The site on the bacterial FAD assembly factor SdhE poses a problem of mixed chemistry. Along one helix, an isoleucine and a phenylalanine lie among positively charged arginines, while the neighboring N-terminal segment sets a methionine and a leucine beside acidic residues. A binder has to accommodate nonpolar surface and both kinds of charge within a short stretch of chain.

Target sequence: MLEDLDIARRRLRFRSWHRGTKETDLILGSFADAHVGGFDAAQLDRYEALLEEEDPDIYAWLTGGVAAPERVRSDVLELLLKFRYQPRP

Starting design, a helical minibinder of 94 residues: DMKEIFTDLLYEVEDLFNEFYAIHFGKEELSKKEKREHKETAKLVDLFYEKLEKKKSAEEQEKFLKETIELIKENIYNSAAGAIEKFRELLDRQ

Modelled complex:
């Protein structure tokens, strides 16, 4: 049988790539490809909660225009914010 | 081993999901109807993973994965609405 952790990782990678805009897909999809395979169950839960937020809100946090509210702050969000500052190919 | 077999089946489903998205939603100018269908497809894919996770045996997982592969292959070139309807019917039976 497939393990629950592996299913959750694949589910969240798929959600990350299929947000519905090119910009959001590229940022979240690329982040998921780089990080989700290494997430434990608690990190996957926190990433899932982050993905339930609205894309305009997520994008505002990533661009630095609006500070993320305390309820969404996590180690996972910090990783995502750090990922955004890396040079693009 | 058995994990590799199920991983390969799930990989094939995911390749088919991605191909379906490319065929039906890969253009940059989606109509209002197509945007709604994109959202509905995303919800059904999410439900697919939920149903897969809740399967109680390897045999049930394998059957579900194989049924999903066949359904997508049969419907991938149909209209998005028709394919969505068939996919929803499959998931409701699970």
């Amino acid at each position: 049988m497939l393990e629950d952790l592996d299913i959750a990782r694949r589910r969240l990678r798929f959600r990350s790539w299929h947000r519905g805009t090119k910009e959001t897909d590229l940022i979240l999809g690329s982040f998921a490809d780089a990080h989700v395979g290494g997430f434990d169950a608690a990190q996957l839960d926190r990433y899932e909660a982050l993905l339930e937020e609205e894309d305009p809100d997520i994008y505002a946090w990533l661009t630095g225009g609006v500070a993320a509210p305390e309820r969404v702050r996590s180690d996972v969000l910090e990783l995502l914010l750090k990922f955004r500052y890396q040079p693009r190919p | 081993d058995m994990k590799e077999i199920f991983t390969d089946l799930l990989y094939e489903v995911e390749d088919l999901f991605n191909e379906f998205y490319a065929i039906h939603f890969g253009k940059e100018e989606l109509s209002k109807k197509e945007k709604r269908e994109h959202k509905e497809t995303a919800k059904l894919v999410d439900l697919f993973y939920e149903k897969l996770e809740k399967k109680k045996s390897a045999e049930e997982q394998e059957k579900f994965l194989k049924e999903t592969i066949e359904l997508i292959k049969e419907n991938i070139y149909n209209s998005a609405a028709g394919a969505i309807e068939k996919f929803r019917e499959l998931l409701d039976r699970q």

All structures and binding outcomes here come from computation, not from measurement. Each mutant is made from, and compared with, the best design so far, called the baseline.

F6L, in the binder's first helix, is predicted to improve binding. Leucine lies against the target's M1 and L2, as phenylalanine does, and the binder's Y11 gains a contact with target R10. Since position 6 keeps its partners, the benefit may come from replacing a bulky ring with a side chain that lets the helix settle more comfortably. F6L is carried forward.

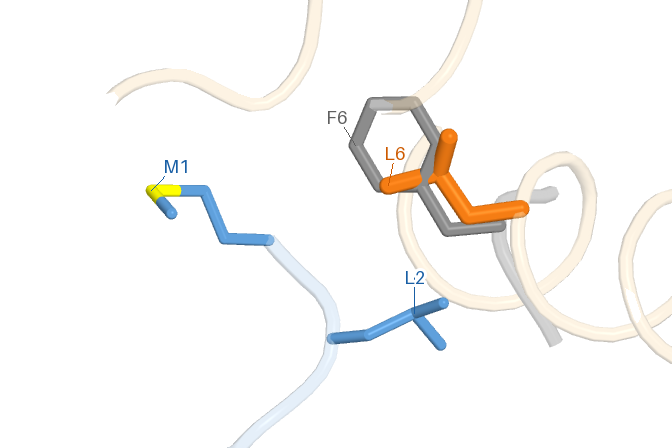
F6L beside target M1 and L2, with the old side chain in gray, the new one in orange and target residues in blue. Throughout, dashed lines are the polar contacts of just the one model drawn; the discussion ignores those that don't recur across predictions.

L10K with H38S scores far below the baseline and is dropped. In the first helix, L10 rests against the target's L2 and R10. Lysine keeps the R10 contact and forms a salt bridge with target D6, but leaves L2. In the second helix, H38S removes only a faint contact with the target's H18–G20 loop. The binder shifts, pulling its L6 off target M1 and L2 and breaking the salt bridge from its D46 to target R11. Charge at a nonpolar position is a plausible cause, although the two changes are not separated.

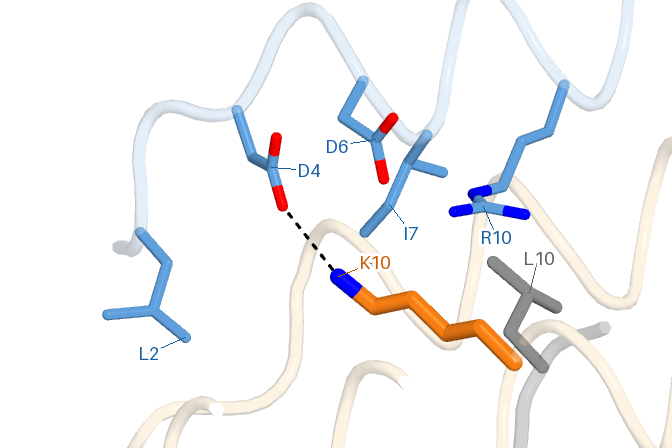
L10K with target L2, D4, D6, I7 and R10.

Y49V makes the design far less likely to bind, by the model. This second-helix tyrosine spans the target's I7, R10 and R11, and with valine the binder cannot be placed reliably. An aromatic ring can cover both an isoleucine and the long stems of arginines, a reach that valine presumably lacks. Tyrosine stays.

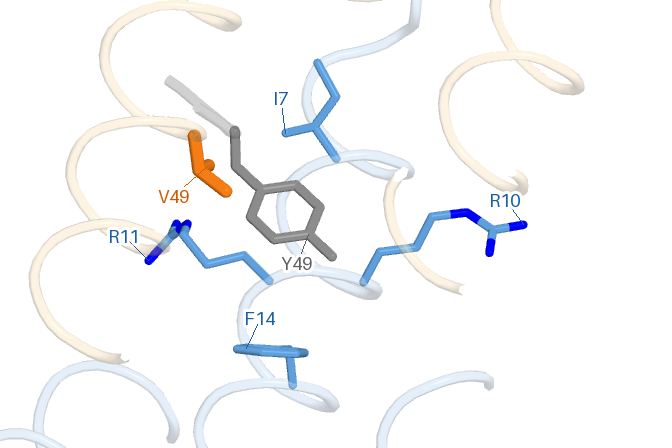
Y49V with target I7, R10, R11 and F14.

L10E is predicted to diminish binding sharply. Glutamate retains leucine's contacts with target L2 and R10 and even adds a salt bridge to R10, while the binder's E14 stops lying against that arginine. The new ion pair probably fails to repay the cost of stripping water from a carboxylate next to the target's leucine. The baseline keeps L10.

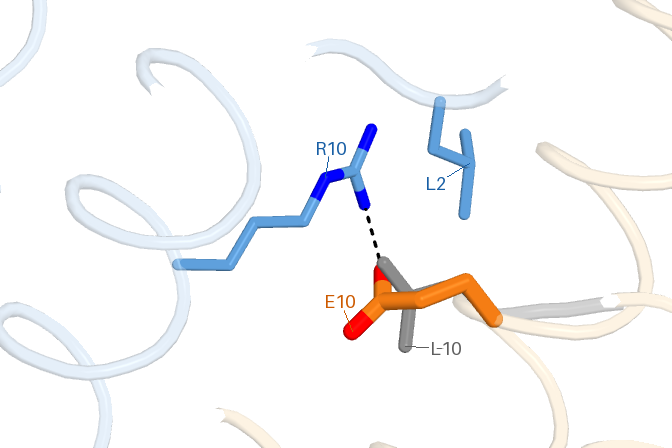
L10E beside target L2 and R10.

A58S, in the third helix, scores level with the baseline and is not adopted. Serine keeps alanine's contact with target M1 and adds a hydrogen bond to its backbone. Such a bond may be worth little at a chain end, where water can offer the same interaction.

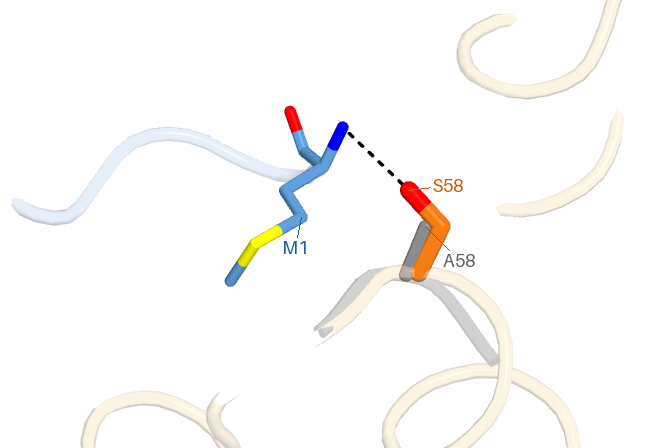
A58S next to target M1.

Together, L52I and Q61L are predicted to destabilize the complex. In the second helix, L52 touches target L2 and I7, whereas isoleucine reaches only I7. In the third, Q61 contacts target M1 and L2 and hydrogen-bonds to the L2 backbone, whereas leucine keeps only a nonpolar contact with L2. The binder's L6 and A58 also leave target M1, and its K3 loses a salt bridge to target E3. The hold on the target's N-terminus appears to loosen, though neither change can be blamed alone. Both are set aside.

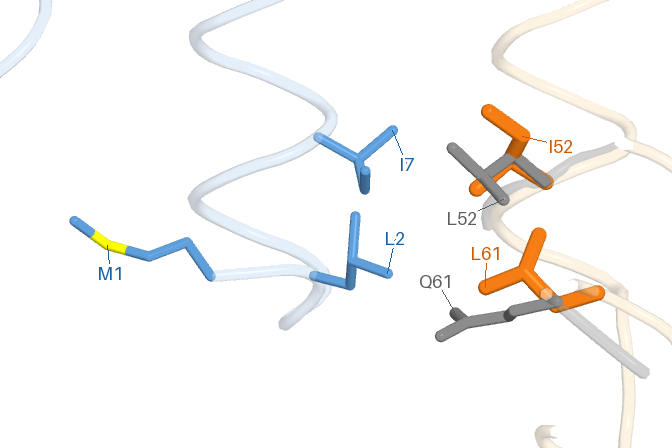
Q61L and L52I with target M1, L2 and I7.

N18T leaves predicted binding about the same. The binder's first-helix asparagine hydrogen-bonds to the target's H18, while threonine only grazes that histidine and target F14. The bond therefore seems dispensable, but the baseline retains asparagine.

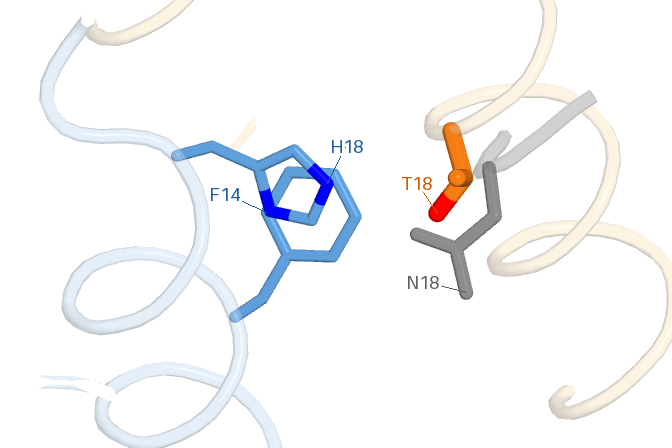
N18T near target F14 and H18.

K56L, in the loop between the second and third helices, is predicted to impair binding severely. Lysine only brushes target M1, and leucine has no consistent partner. Elsewhere, the binder's E53 moves from target D4 to a salt bridge with target R11, and its E14 no longer lies along target R10. These contacts do not readily explain so large a loss. Lysine is kept.

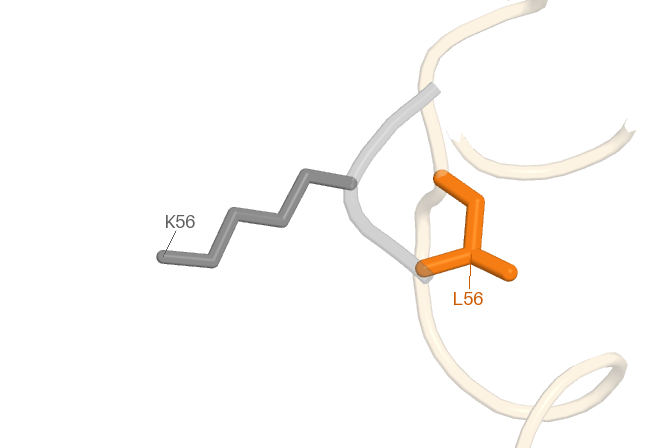
K56L, with the old binder laid onto the new pose and no target residue close enough to be drawn.

The mutant combining L6F and A58E scores below the baseline and is discarded. Phenylalanine meets target M1 and L2 just as leucine does, and glutamate adds a backbone hydrogen bond to alanine's existing contact with target M1. Given the earlier result for F6L alone, the returning ring is the likelier cause.

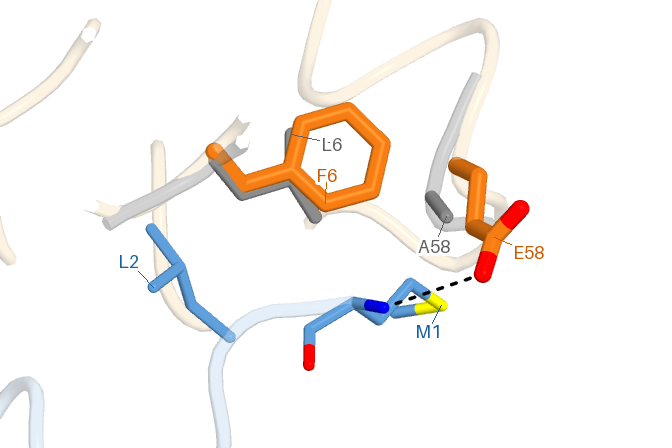
L6F and A58E beside target M1 and L2.

With S57N and A58E, the design is about as likely to bind as the baseline, by the model. Loop position 57 hardly reaches target M1 as either residue, and glutamate again bonds to the M1 backbone. This supports the view that the bond adds little and that phenylalanine accounts for the previous loss. Neither change is retained.

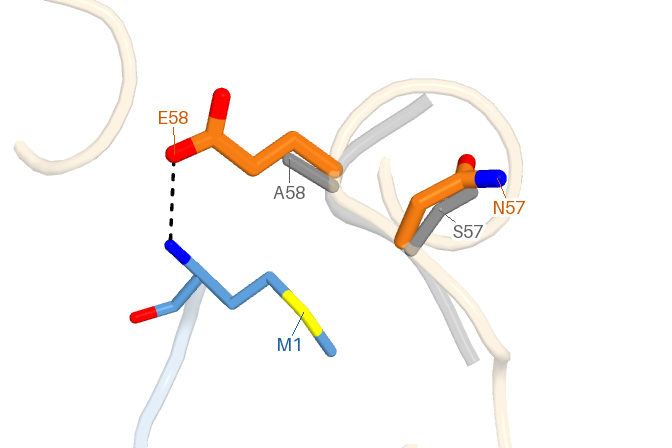
A58E and S57N near target M1.

A42N and E53A, both in the second helix, are predicted to boost binding. Alanine at position 42 has no stable partner, whereas asparagine hydrogen-bonds to the backbone of target H18. E53 touches target I7 but also presses its negative charge against target D4, and alanine keeps the first contact without the second. The gain comes even though the binder's E14 loses its packing against target R10. The new bond, relief of repulsion or both could be responsible, and both changes enter the baseline.

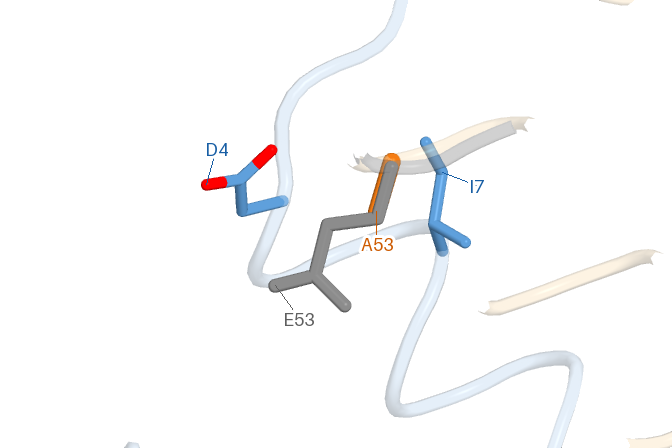
E53A with target D4 and I7.

L10V with L52Y is predicted to destabilize the complex greatly. In this baseline L10 leans on target L2, while valine contacts target R10 instead. Position 52 touches target I7 as either leucine or tyrosine. As in the mutant containing L10K, the binder's L6 leaves target M1 and L2, and its D46 loses the salt bridge to target R11. The resemblance suggests that L10 helps seat the binder, although the larger tyrosine could also disturb the fit. Both leucines stay.

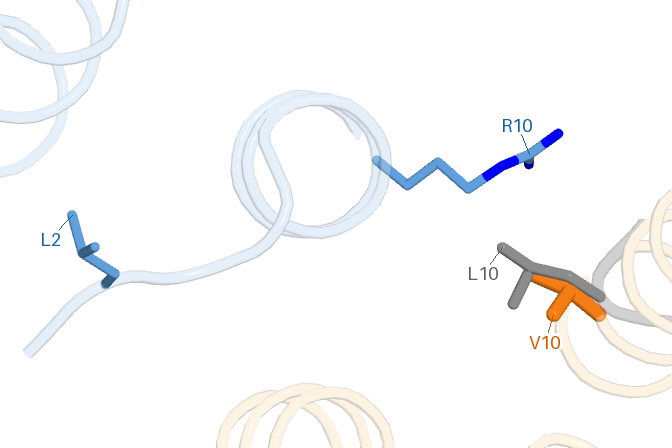
L10V with target L2 and R10.

A53V scores about the same as the baseline. Valine preserves alanine's contact with target I7 and also reaches target D4, without bringing a charge to it. There seems to be room for the extra bulk but no reward, so alanine remains.

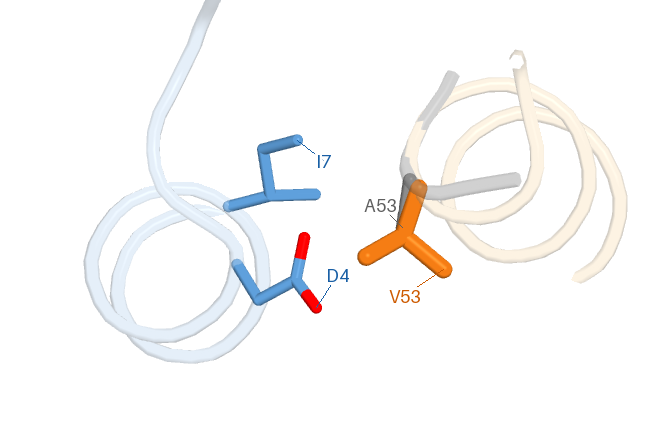
A53V beside target D4 and I7.

By the model, the Y49K mutant is far less likely to bind. Tyrosine here covers target I7, R10, R11 and F14, and lysine leaves the binder with no dependable placement. Lysine has length, but it lacks a flat face and brings positive charge among arginines. Taken with Y49V, this points to a need for the broad ring, which the baseline keeps.

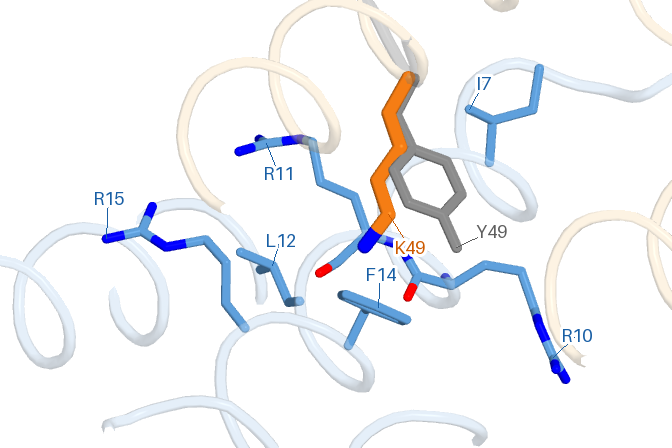
Y49K laid onto the earlier design's pose, with target I7, R10, R11, L12, F14 and R15.

A53S makes no appreciable difference to predicted binding and is not taken up. Serine touches target I7 as alanine does. Alanine, valine and serine thus behave alike, suggesting that a small, uncharged side chain is sufficient here.

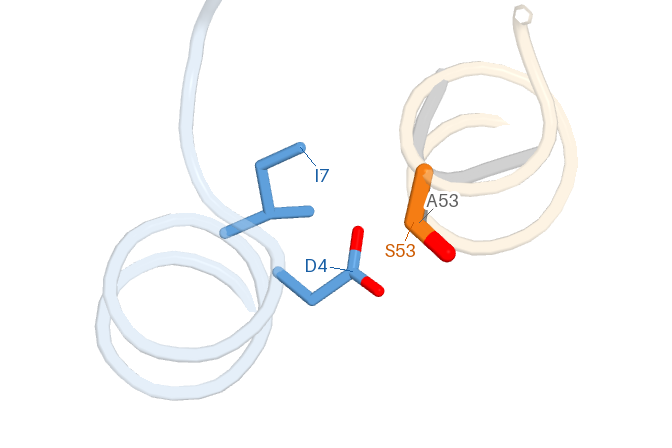
A53S beside target D4 and I7.

E50K, in the second helix, is predicted to stabilize the complex. Glutamate has no lasting target contact, while lysine lies against target R11 despite their like charges. The binder's E14 regains its packing on target R10, and its D46 leaves target R15 and comes near the like-charged target E48. Simple charge pairing does not explain this result, though the added packing may outweigh the repulsions. E50K joins the baseline.

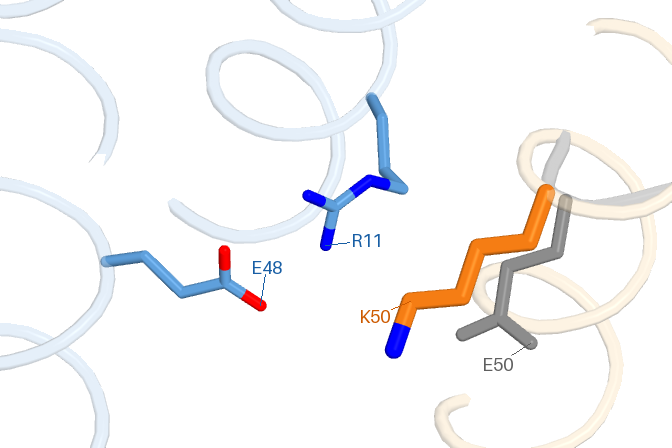
E50K with target R11 and E48.

L6G with K56S scores on a par with the baseline. Glycine gives up leucine's contacts with target M1 and L2, apart from a trace with L2, and serine skims target M1 much as lysine does. Unless the changes offset each other, F6L probably helps more by removing phenylalanine than by supplying leucine. Likewise, the K56L result may reflect a problem with leucine in that loop more than a need for lysine. The baseline is unchanged.

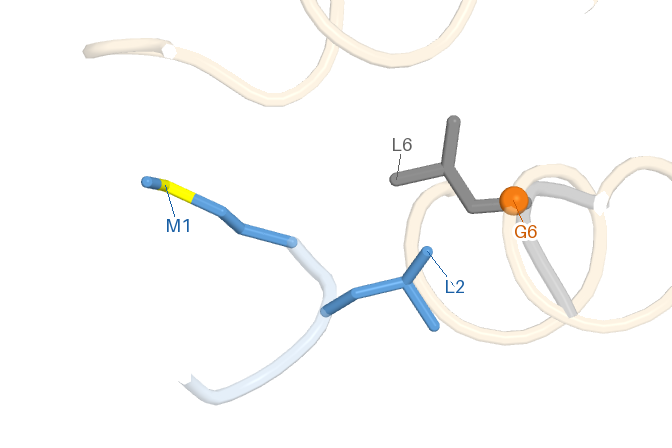
L6G near target M1 and L2.

E14S and S57T together are predicted to diminish binding. The first-helix glutamate lies along target R10 and forms a salt bridge with it, whereas serine scarcely reaches it. Position 57 stays marginal to target M1. The lost ion pair is the likeliest explanation, although E14S is not tested alone. Neither change is kept.

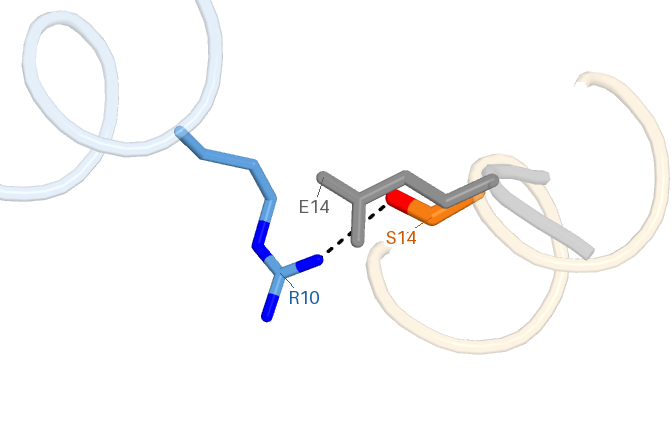
E14S next to target R10.

V45W, in the second helix, is predicted to impair binding. Tryptophan contacts target F14 as valine does, but the binder's Y21 loses its own contact with F14, and its E14 no longer rests along target R10. The large ring may crowd a surface that several binder residues otherwise share. Valine stays.

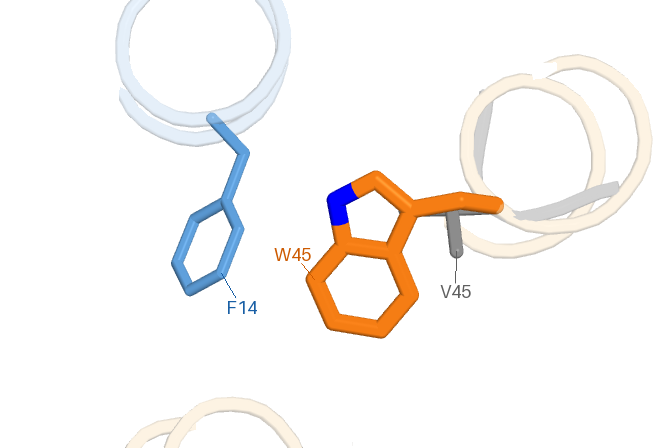
V45W beside target F14.

The best design overall is the baseline established by E50K, which carries F6L, A42N, E50K and E53A. It scores far above the starting design, and its interface is predicted with confidence.

Final sequence: DMKEILTDLLYEVEDLFNEFYAIHFGKEELSKKEKREHKETNKLVDLFYKKLAKKKSAEEQEKFLKETIELIKENIYNSAAGAIEKFRELLDRQ

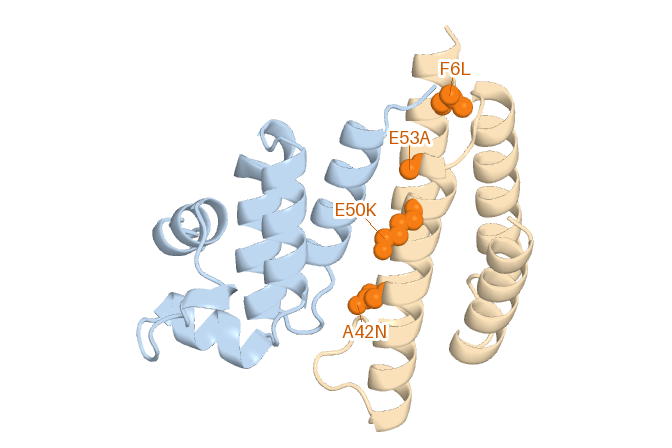
The whole final complex, with the target in pale blue, the binder in pale orange and the side chains that differ from the start as orange spheres.

The predictions favor a binder built around an aromatic side chain at position 49 and a leucine at position 10. Y49 covers the target's I7, R10, R11 and F14, and L10 lies against its L2 and R10. Every mutant that replaces either scores far lower. Around them, the binder's F17, Y21 and a compact V45 share target F14, while its acidic E14 and D46 pair with target R10 and R11, respectively. The model also prefers keeping L52 and Q61 together, the leucine against target I7 and the glutamine bonded to the backbone of target L2.

At the edges, the favored combination has a small, uncharged residue at binder position 53 near target D4, asparagine at 42 facing the backbone of target H18, lysine at 50 against target R11, and something smaller than phenylalanine at 6. The predictions argue against charge at binder position 10, loss of the ring at 49, tryptophan at 45 and leucine at 56. They give little reward for extra hydrogen bonds to the target's M1, and a new salt bridge is no assurance of better predicted binding when it costs a well-placed nonpolar side chain.